# Fitting a nanobody to the arginine-rich helices of ribosomal protein bL17

The starting design is a 126-residue nanobody that sits against a helical face of large ribosomal subunit protein bL17 from the Parcubacteria group. All structures and binding effects described here are computed predictions, not measurements.

Target sequence: MRHRKEGKKFNRKTGARRSFLRNLVGDVVRHGKIETTEARAKALRPLVEHLVTIAKRGDLASRRILLRRLHNKNVVERLLDEVGPRYADRKGGYMRVLKLGKTRKRDGVRLARLEFV

Starting nanobody: QVQLQESGGGLVQAGGSLRLSCAASGGVEGLQSMAWFRQAPGKAREFAAGILLFNGNTDYEDSVKGRFTISRDNAKNTMYLQMNSLKPEDTAVYYCAADDDVSLEVERDPEDYAYWGKGTQVTVSS

The predicted pose of the binder on its target:
Amino acid sequence: MRHRKEGKKFNRKTGARRSFLRNLVGDVVRHGKIETTEARAKALRPLVEHLVTIAKRGDLASRRILLRRLHNKNVVERLLDEVGPRYADRKGGYMRVLKLGKTRKRDGVRLARLEFV
Amino acid sequence: QVQLQESGGGLVQAGGSLRLSCAASGGVEGLQSMAWFRQAPGKAREFAAGILLFNGNTDYEDSVKGRFTISRDNAKNTMYLQMNSLKPEDTAVYYCAADDDVSLEVERDPEDYAYWGKGTQVTVSS
């Protein structure tokens, strides 16, 4: 049994914000697109593009990195087996943000779609 | 598995500078974020500066902004904190922290970091 559990205590970092973000990324990977606020779409684009870059390596180290980041075997397998190979010959720019020309009623925030190219 | 080792602490006069280093080893390829926290005697551990590794975005606690600069050398797996214009209130144990979970912003809560160093003492004399 370990002494003071500093490392173990830090496993409790699955807060609602982190879980929401992991699920949001999973939805993008599974469905190829997501509709959300323009600000969130723009922030997610480089994050997802970086995951694609990792997935394109296709090795065991890449699988471990993706698992530690996303905590979802099915999403990681789709990245490795489908998304990575889809962009094997492309050197970046795997996602685009499309403005939807509408706003969310409750607060007027602009909406956009983040999708694979 | 990830291990973090701080260095560069010491005694310095007010107005002086120090550069802290945090060397990371073990499963470092998976790290997503790194940060410096500090703990003054009798106080809670507080965020000082952080960096997201995938995009290089940084964030700073207000009292250090403009004086501290966080950076990383990817080839050496080492994070740095350049501390300029040091004040006596900067006296604390400085901890390196890291995490591998997904994030869109630099996390400021110690509970959001899975890996920690043992800390290095910084003492700023009047």

Numbering runs sequentially along each chain, without an antibody scheme. In the binder's CDR3, Val102 and Leu104 rest on a hydrophobic patch around target Leu21 and Leu47, while acidic residues pair with target Arg17, Arg18, Arg22 and Arg68. CDR2's Phe54 lies on target Pro46, Leu47 and His50, and CDR1 reaches target Arg57, Ile65, Arg68 and Arg69.

Each design is made from the best one so far, which I call the baseline.

## CDR1 and the neighboring loops

The first design combines E29Y and F54L, and its predicted affinity falls far below the baseline. Binder Glu29 originally forms a salt bridge with target Arg57 and leans on Ile65. Tyrosine removes that charge, while leucine at 54 offers less surface than phenylalanine. Either could matter, but the variant has no reliable docking arrangement to inspect.

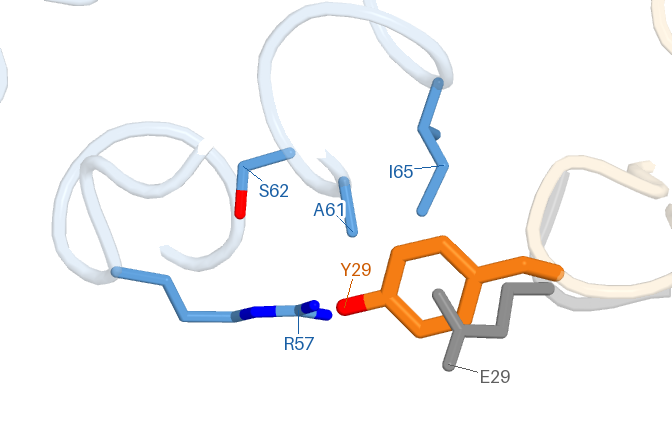
E29Y laid onto the earlier pose near target Arg57 and Ile65, with the old side chain gray, the new one orange and target residues blue. The close-ups each come from a single predicted structure, whose polar contacts are dashed; the text counts only contacts that most of the models share.

The computed verdict on G27P with L104F is greatly reduced binding. In the baseline, the binder's Gly27 backbone hydrogen-bonds to target Arg68, and its Leu104 nestles among target Leu21, Ala43, Leu44 and Leu47. Proline may restrict the loop, or phenylalanine may crowd the patch. Without a dependable pose, both remain guesses.

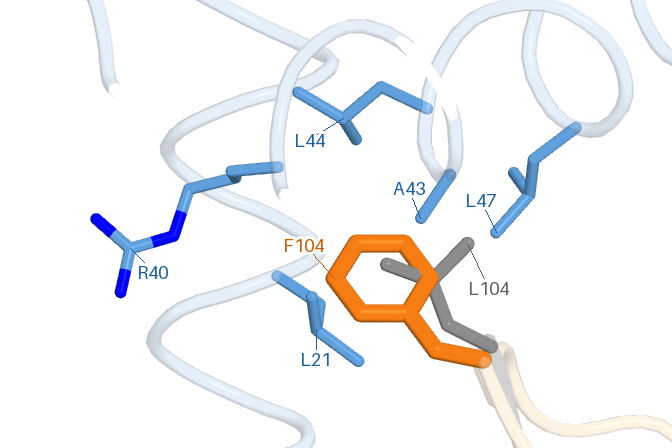
L104F among target Leu21, Ala43, Leu44 and Leu47.

The G30I and Y115K variant is predicted to be a weaker binder than the baseline. Binder Ile30 keeps the backbone hydrogen bond to target Arg69 and adds packing against Ile65 and Arg68. However, binder Lys115 puts a positive charge near target Arg68, which the tyrosine only grazes, and binder Gly27 and Val102 lose backbone hydrogen bonds. Repulsion or displaced loops may outweigh the added packing.

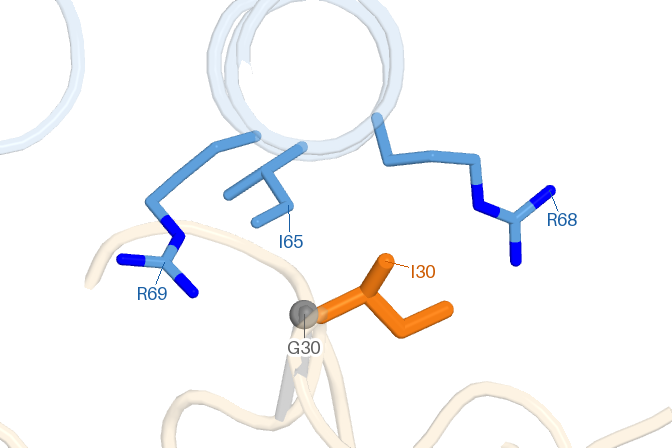
G30I near target Ile65, Arg68 and Arg69, with the old binder laid onto the new pose.

## The acidic stretch of CDR3

Relative to the baseline, E107K makes the modelled interaction weaker. Binder Glu107 forms salt bridges with target Arg17 and Arg18, whereas lysine finds no lasting partner. As this substitution comes alone, it is good evidence that these arginines prefer an acid opposite them to another positive charge.

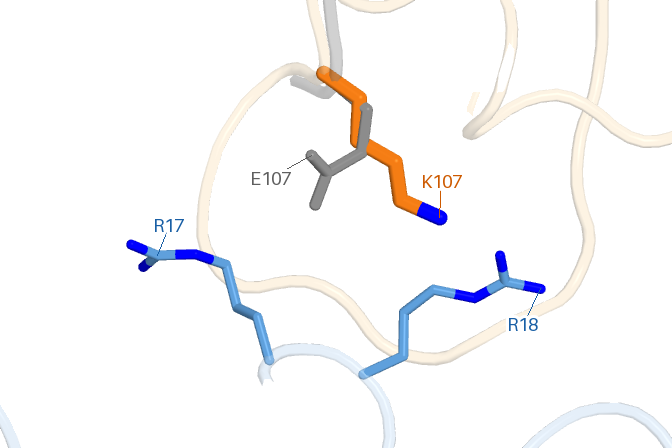
E107K beside target Arg17 and Arg18.

Following E111D and A114E, the target is expected to be bound less well than by the baseline. Binder residue 111 trades packing on target Arg12 for a backbone hydrogen bond to Arg2. Binder residue 114 goes from brushing target Lys13 to brushing Arg2. These peripheral contacts do not clearly explain the decline, and the starting design remains the baseline.

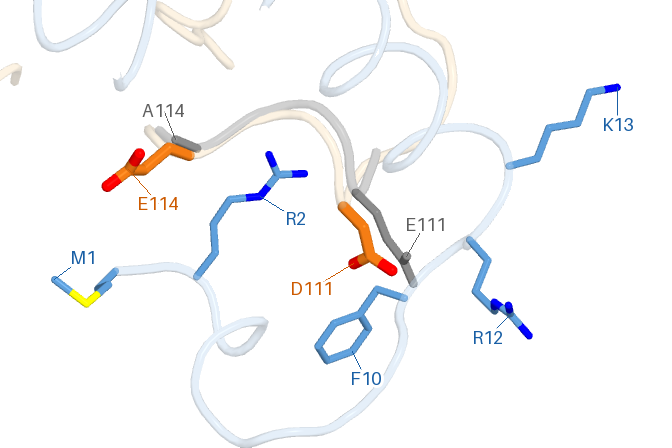
E111D and A114E near target Arg2, Arg12 and Lys13.

## The hydrophobic patch and its charged rim

With F54W and V102F, predicted affinity drops sharply. Binder Val102 normally fits against target Leu21, Arg22, Leu47 and Arg69, and binder Phe54 shares that Leu47. Enlarging both side chains may overfill the area, but the model cannot place this variant with confidence, and neither substitution can be singled out.

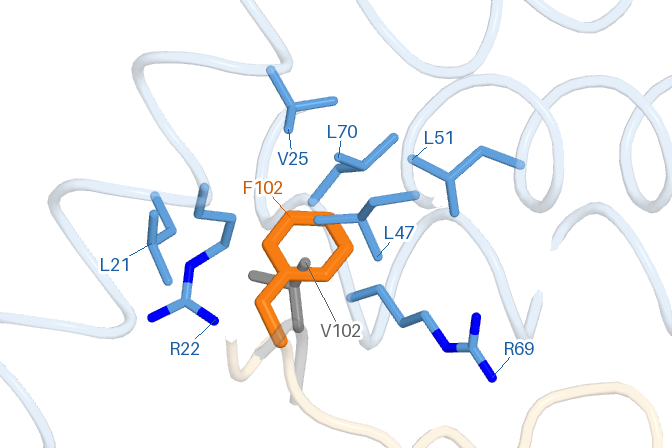
V102F among target Leu21, Arg22, Leu47 and Arg69.

For V102I alone, the predicted verdict is improved binding. Isoleucine keeps valine's packing partners and adds both packing and a backbone hydrogen bond to target Arg18. Binder Asp112 also engages target Thr14, although some contact with Arg68 is lost. One extra carbon probably fills the space better while preserving valine's branched shape. This design becomes the baseline.

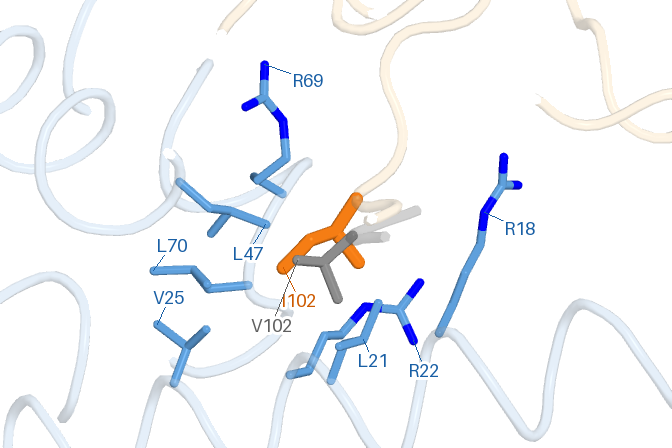
V102I among target Arg18, Leu21, Arg22, Leu47 and Arg69.

The D100E and E111D variant is computed to bind more strongly than that baseline. Binder Glu100 retains the salt bridge to target Arg68 and the backbone hydrogen bond to Arg69, and its longer side chain also lies along Arg68. Binder residue 111, already marginal, makes no persistent contact as aspartate. Elsewhere, backbone hydrogen bonds return between binder Ile102 and target Arg69, and between binder Asp112 and target Arg18. The effects of the substitutions cannot be separated, and both are carried forward.

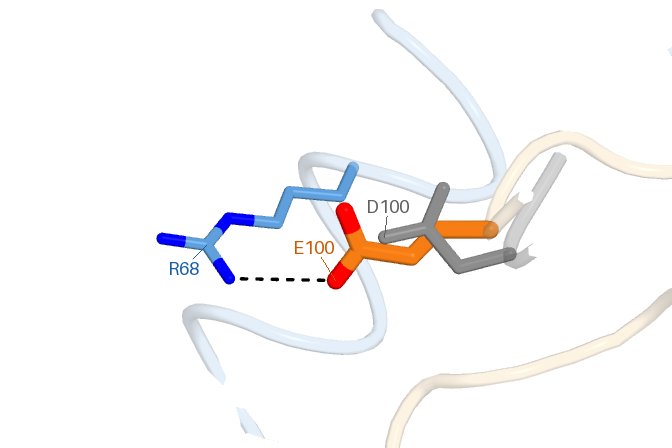
D100E beside target Arg68.

Relative to the updated baseline, I102V with E107T makes the predicted interaction much weaker. Valine undoes the earlier gain at a position that now also reaches target Val25. Threonine removes the charge that pairs with target Arg17 and Arg18. The losses plausibly add up, though no trustworthy pose emerges to confirm this.

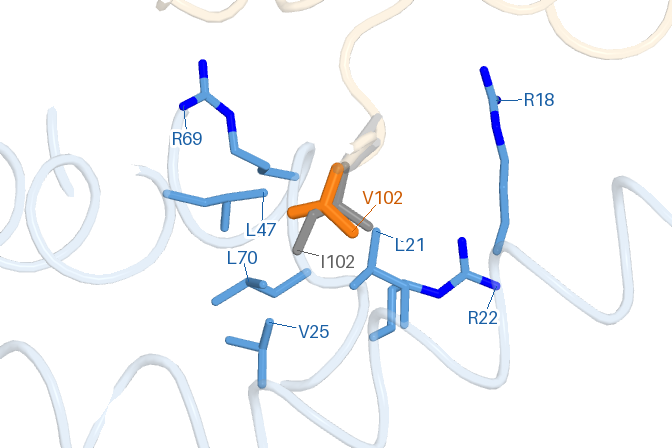
I102V among target Leu21, Arg22, Val25 and Leu47.

After I102Y and S103D, the target is expected to be bound far less well. Tyrosine brings a large, polar-tipped ring to the site that binder Ile102 fills, while aspartate replaces a serine that only skims target Arg18, Leu21 and Leu47. Crowding is a reasonable suspicion, but the complex is too uncertain to show the cause.

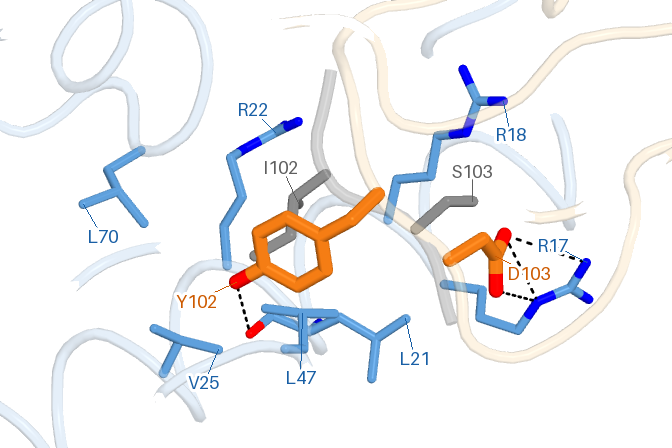
I102Y and S103D near target Arg17, Arg18, Leu21 and Leu47.

## CDR1 along target Arg57 to Arg69

Predicted affinity for E29D declines from the baseline. Binder Asp29 still forms the salt bridge with target Arg57 but no longer rests against Ile65. Glutamate's extra methylene therefore seems useful, and conserving the charge is not enough.

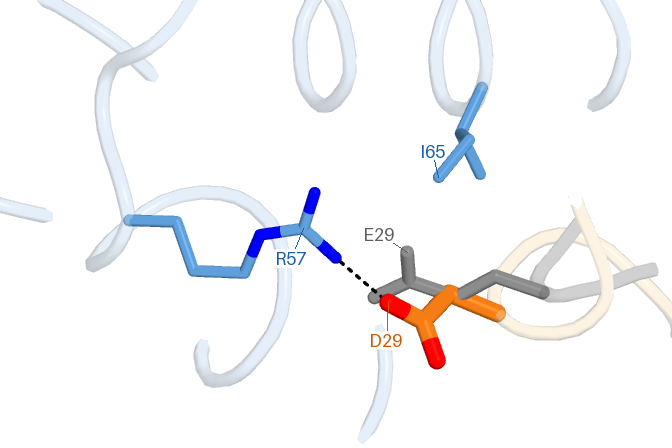
E29D beside target Arg57 and Ile65.

The modelled verdict on G30S with Q32F is improved binding. Binder Ser30 preserves the backbone hydrogen bond to target Arg69. Binder Phe32 gives up glutamine's hydrogen bond to that arginine but still lies against it, and now reaches target Leu47 too. New backbone hydrogen bonds link binder Leu31 to target Arg69 and binder Asp101 to target Arg18. Wider hydrophobic coverage, a less flexible loop or both could be responsible. The pair joins the baseline.

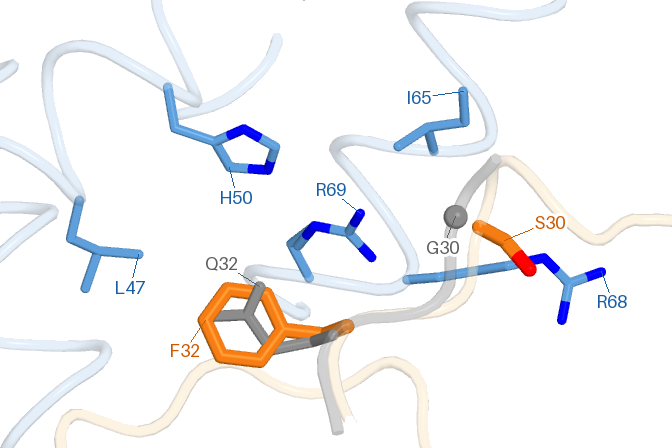
Q32F and G30S near target Leu47, Arg68 and Arg69.

## The center of CDR3

The S103D variant is predicted to bind about as well as the baseline. Aspartate turns serine's glancing contacts into salt bridges with target Arg17 and Arg18, and binder Asp101 gains a hydrogen bond to target His71. In exchange, binder Asp101 and Ile102 lose their backbone hydrogen bonds to target Arg18, and the isoleucine leaves target Val25. Gains and losses appear to cancel, and serine stays. This also points to tyrosine as the likelier problem in the I102Y and S103D design, although the baseline has since changed.

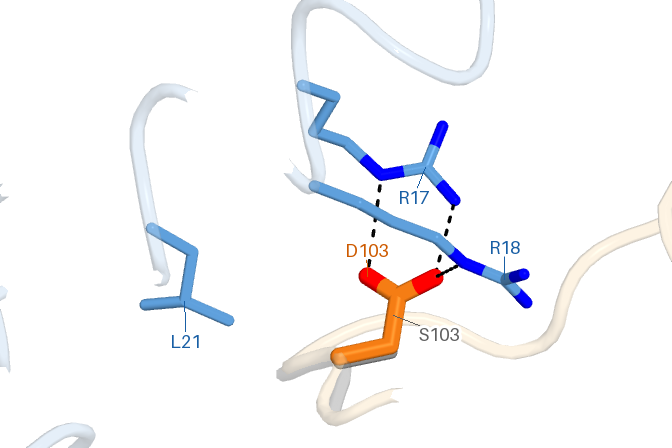
S103D beside target Arg17, Arg18 and Leu21.

Relative to the baseline, E100L leaves the computed interaction about the same. Leucine loses the salt bridge to target Arg68 but keeps the packing there and the backbone hydrogen bond to Arg69. Binder Ser30 picks up a hydrogen bond to target Arg68. Either reach matters more than charge at position 100, or the new bond compensates. The baseline keeps glutamate.

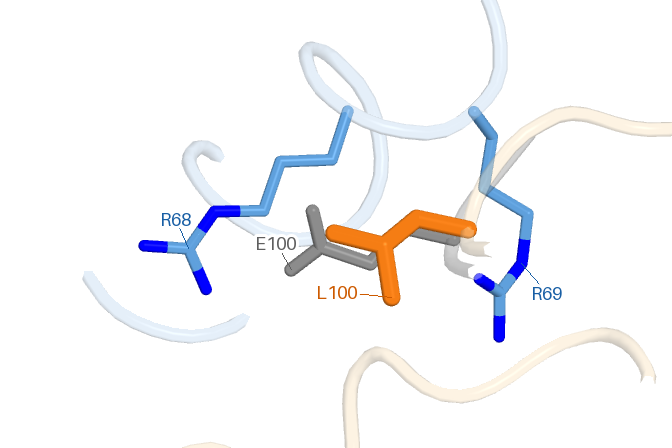
E100L beside target Arg68 and Arg69.

Following I102W and S103D, the target is expected to be bound far worse than by the baseline. Binder Trp102 keeps isoleucine's partners and extends to target Leu51, while binder Asp103 pairs with target Arg17 and Arg18. Yet the nanobody shifts: its Leu104 leaves target Leu44, and its Leu31 and Asp101 lose backbone hydrogen bonds. Since S103D alone is roughly neutral on this baseline, tryptophan is the likely cause, probably wedging the interface out of position.

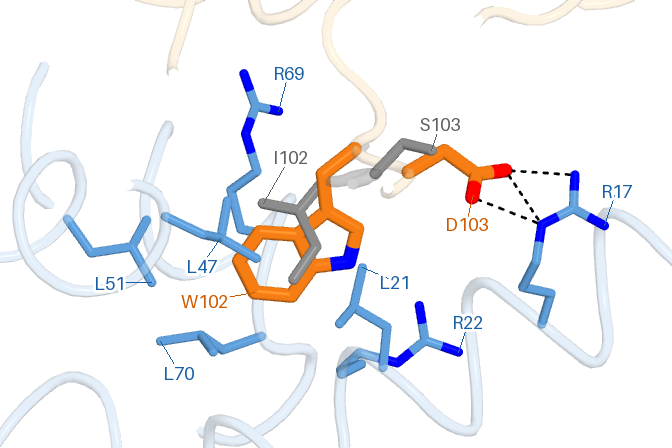
I102W and S103D near target Arg17, Leu21, Leu47 and Leu51.

## The whole interface

The best design carries G30S, Q32F, D100E, V102I and E111D. Its interface is modelled with confidence, and it is predicted to bind far better than the start.

Final sequence: QVQLQESGGGLVQAGGSLRLSCAASGGVESLFSMAWFRQAPGKAREFAAGILLFNGNTDYEDSVKGRFTISRDNAKNTMYLQMNSLKPEDTAVYYCAADEDISLEVERDPDDYAYWGKGTQVTVSS

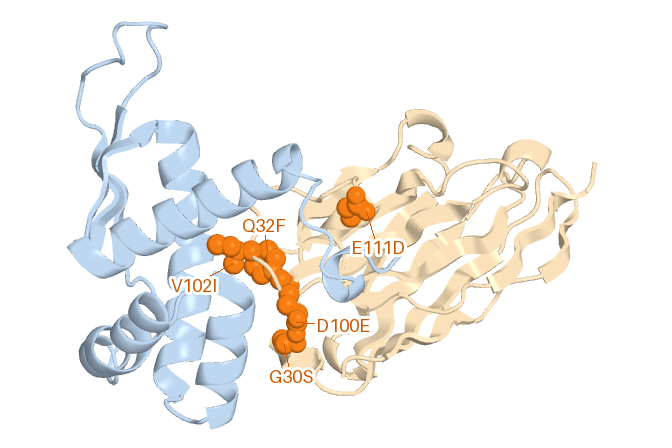
The final complex, with the target pale blue, the binder pale orange and side chains that differ from the start as orange spheres.

The predictions favor a closely fitted hydrophobic center surrounded by acids. At binder position 102, isoleucine beats valine, and every design with an aromatic there fares much worse. Binder Leu104, Phe54 and Phe32 complete the cover over target Leu47, though none is tested alone.

Around that center, the favored binder keeps Glu107 opposite target Arg17 and Arg18, with its Asp99, Asp101 and Asp112 also meeting Arg18. Binder position 29 prefers glutamate, which reaches both target Arg57 and Ile65. Position 100 accepts glutamate or leucine, either of which can lie along target Arg68. The backbones of binder residues 30, 31 and 100 hold target Arg69.

The predictions argue against placing lysine near the target's arginines and against oversized side chains in the center. They also suggest that an added salt bridge may buy nothing when it costs existing packing and backbone hydrogen bonds.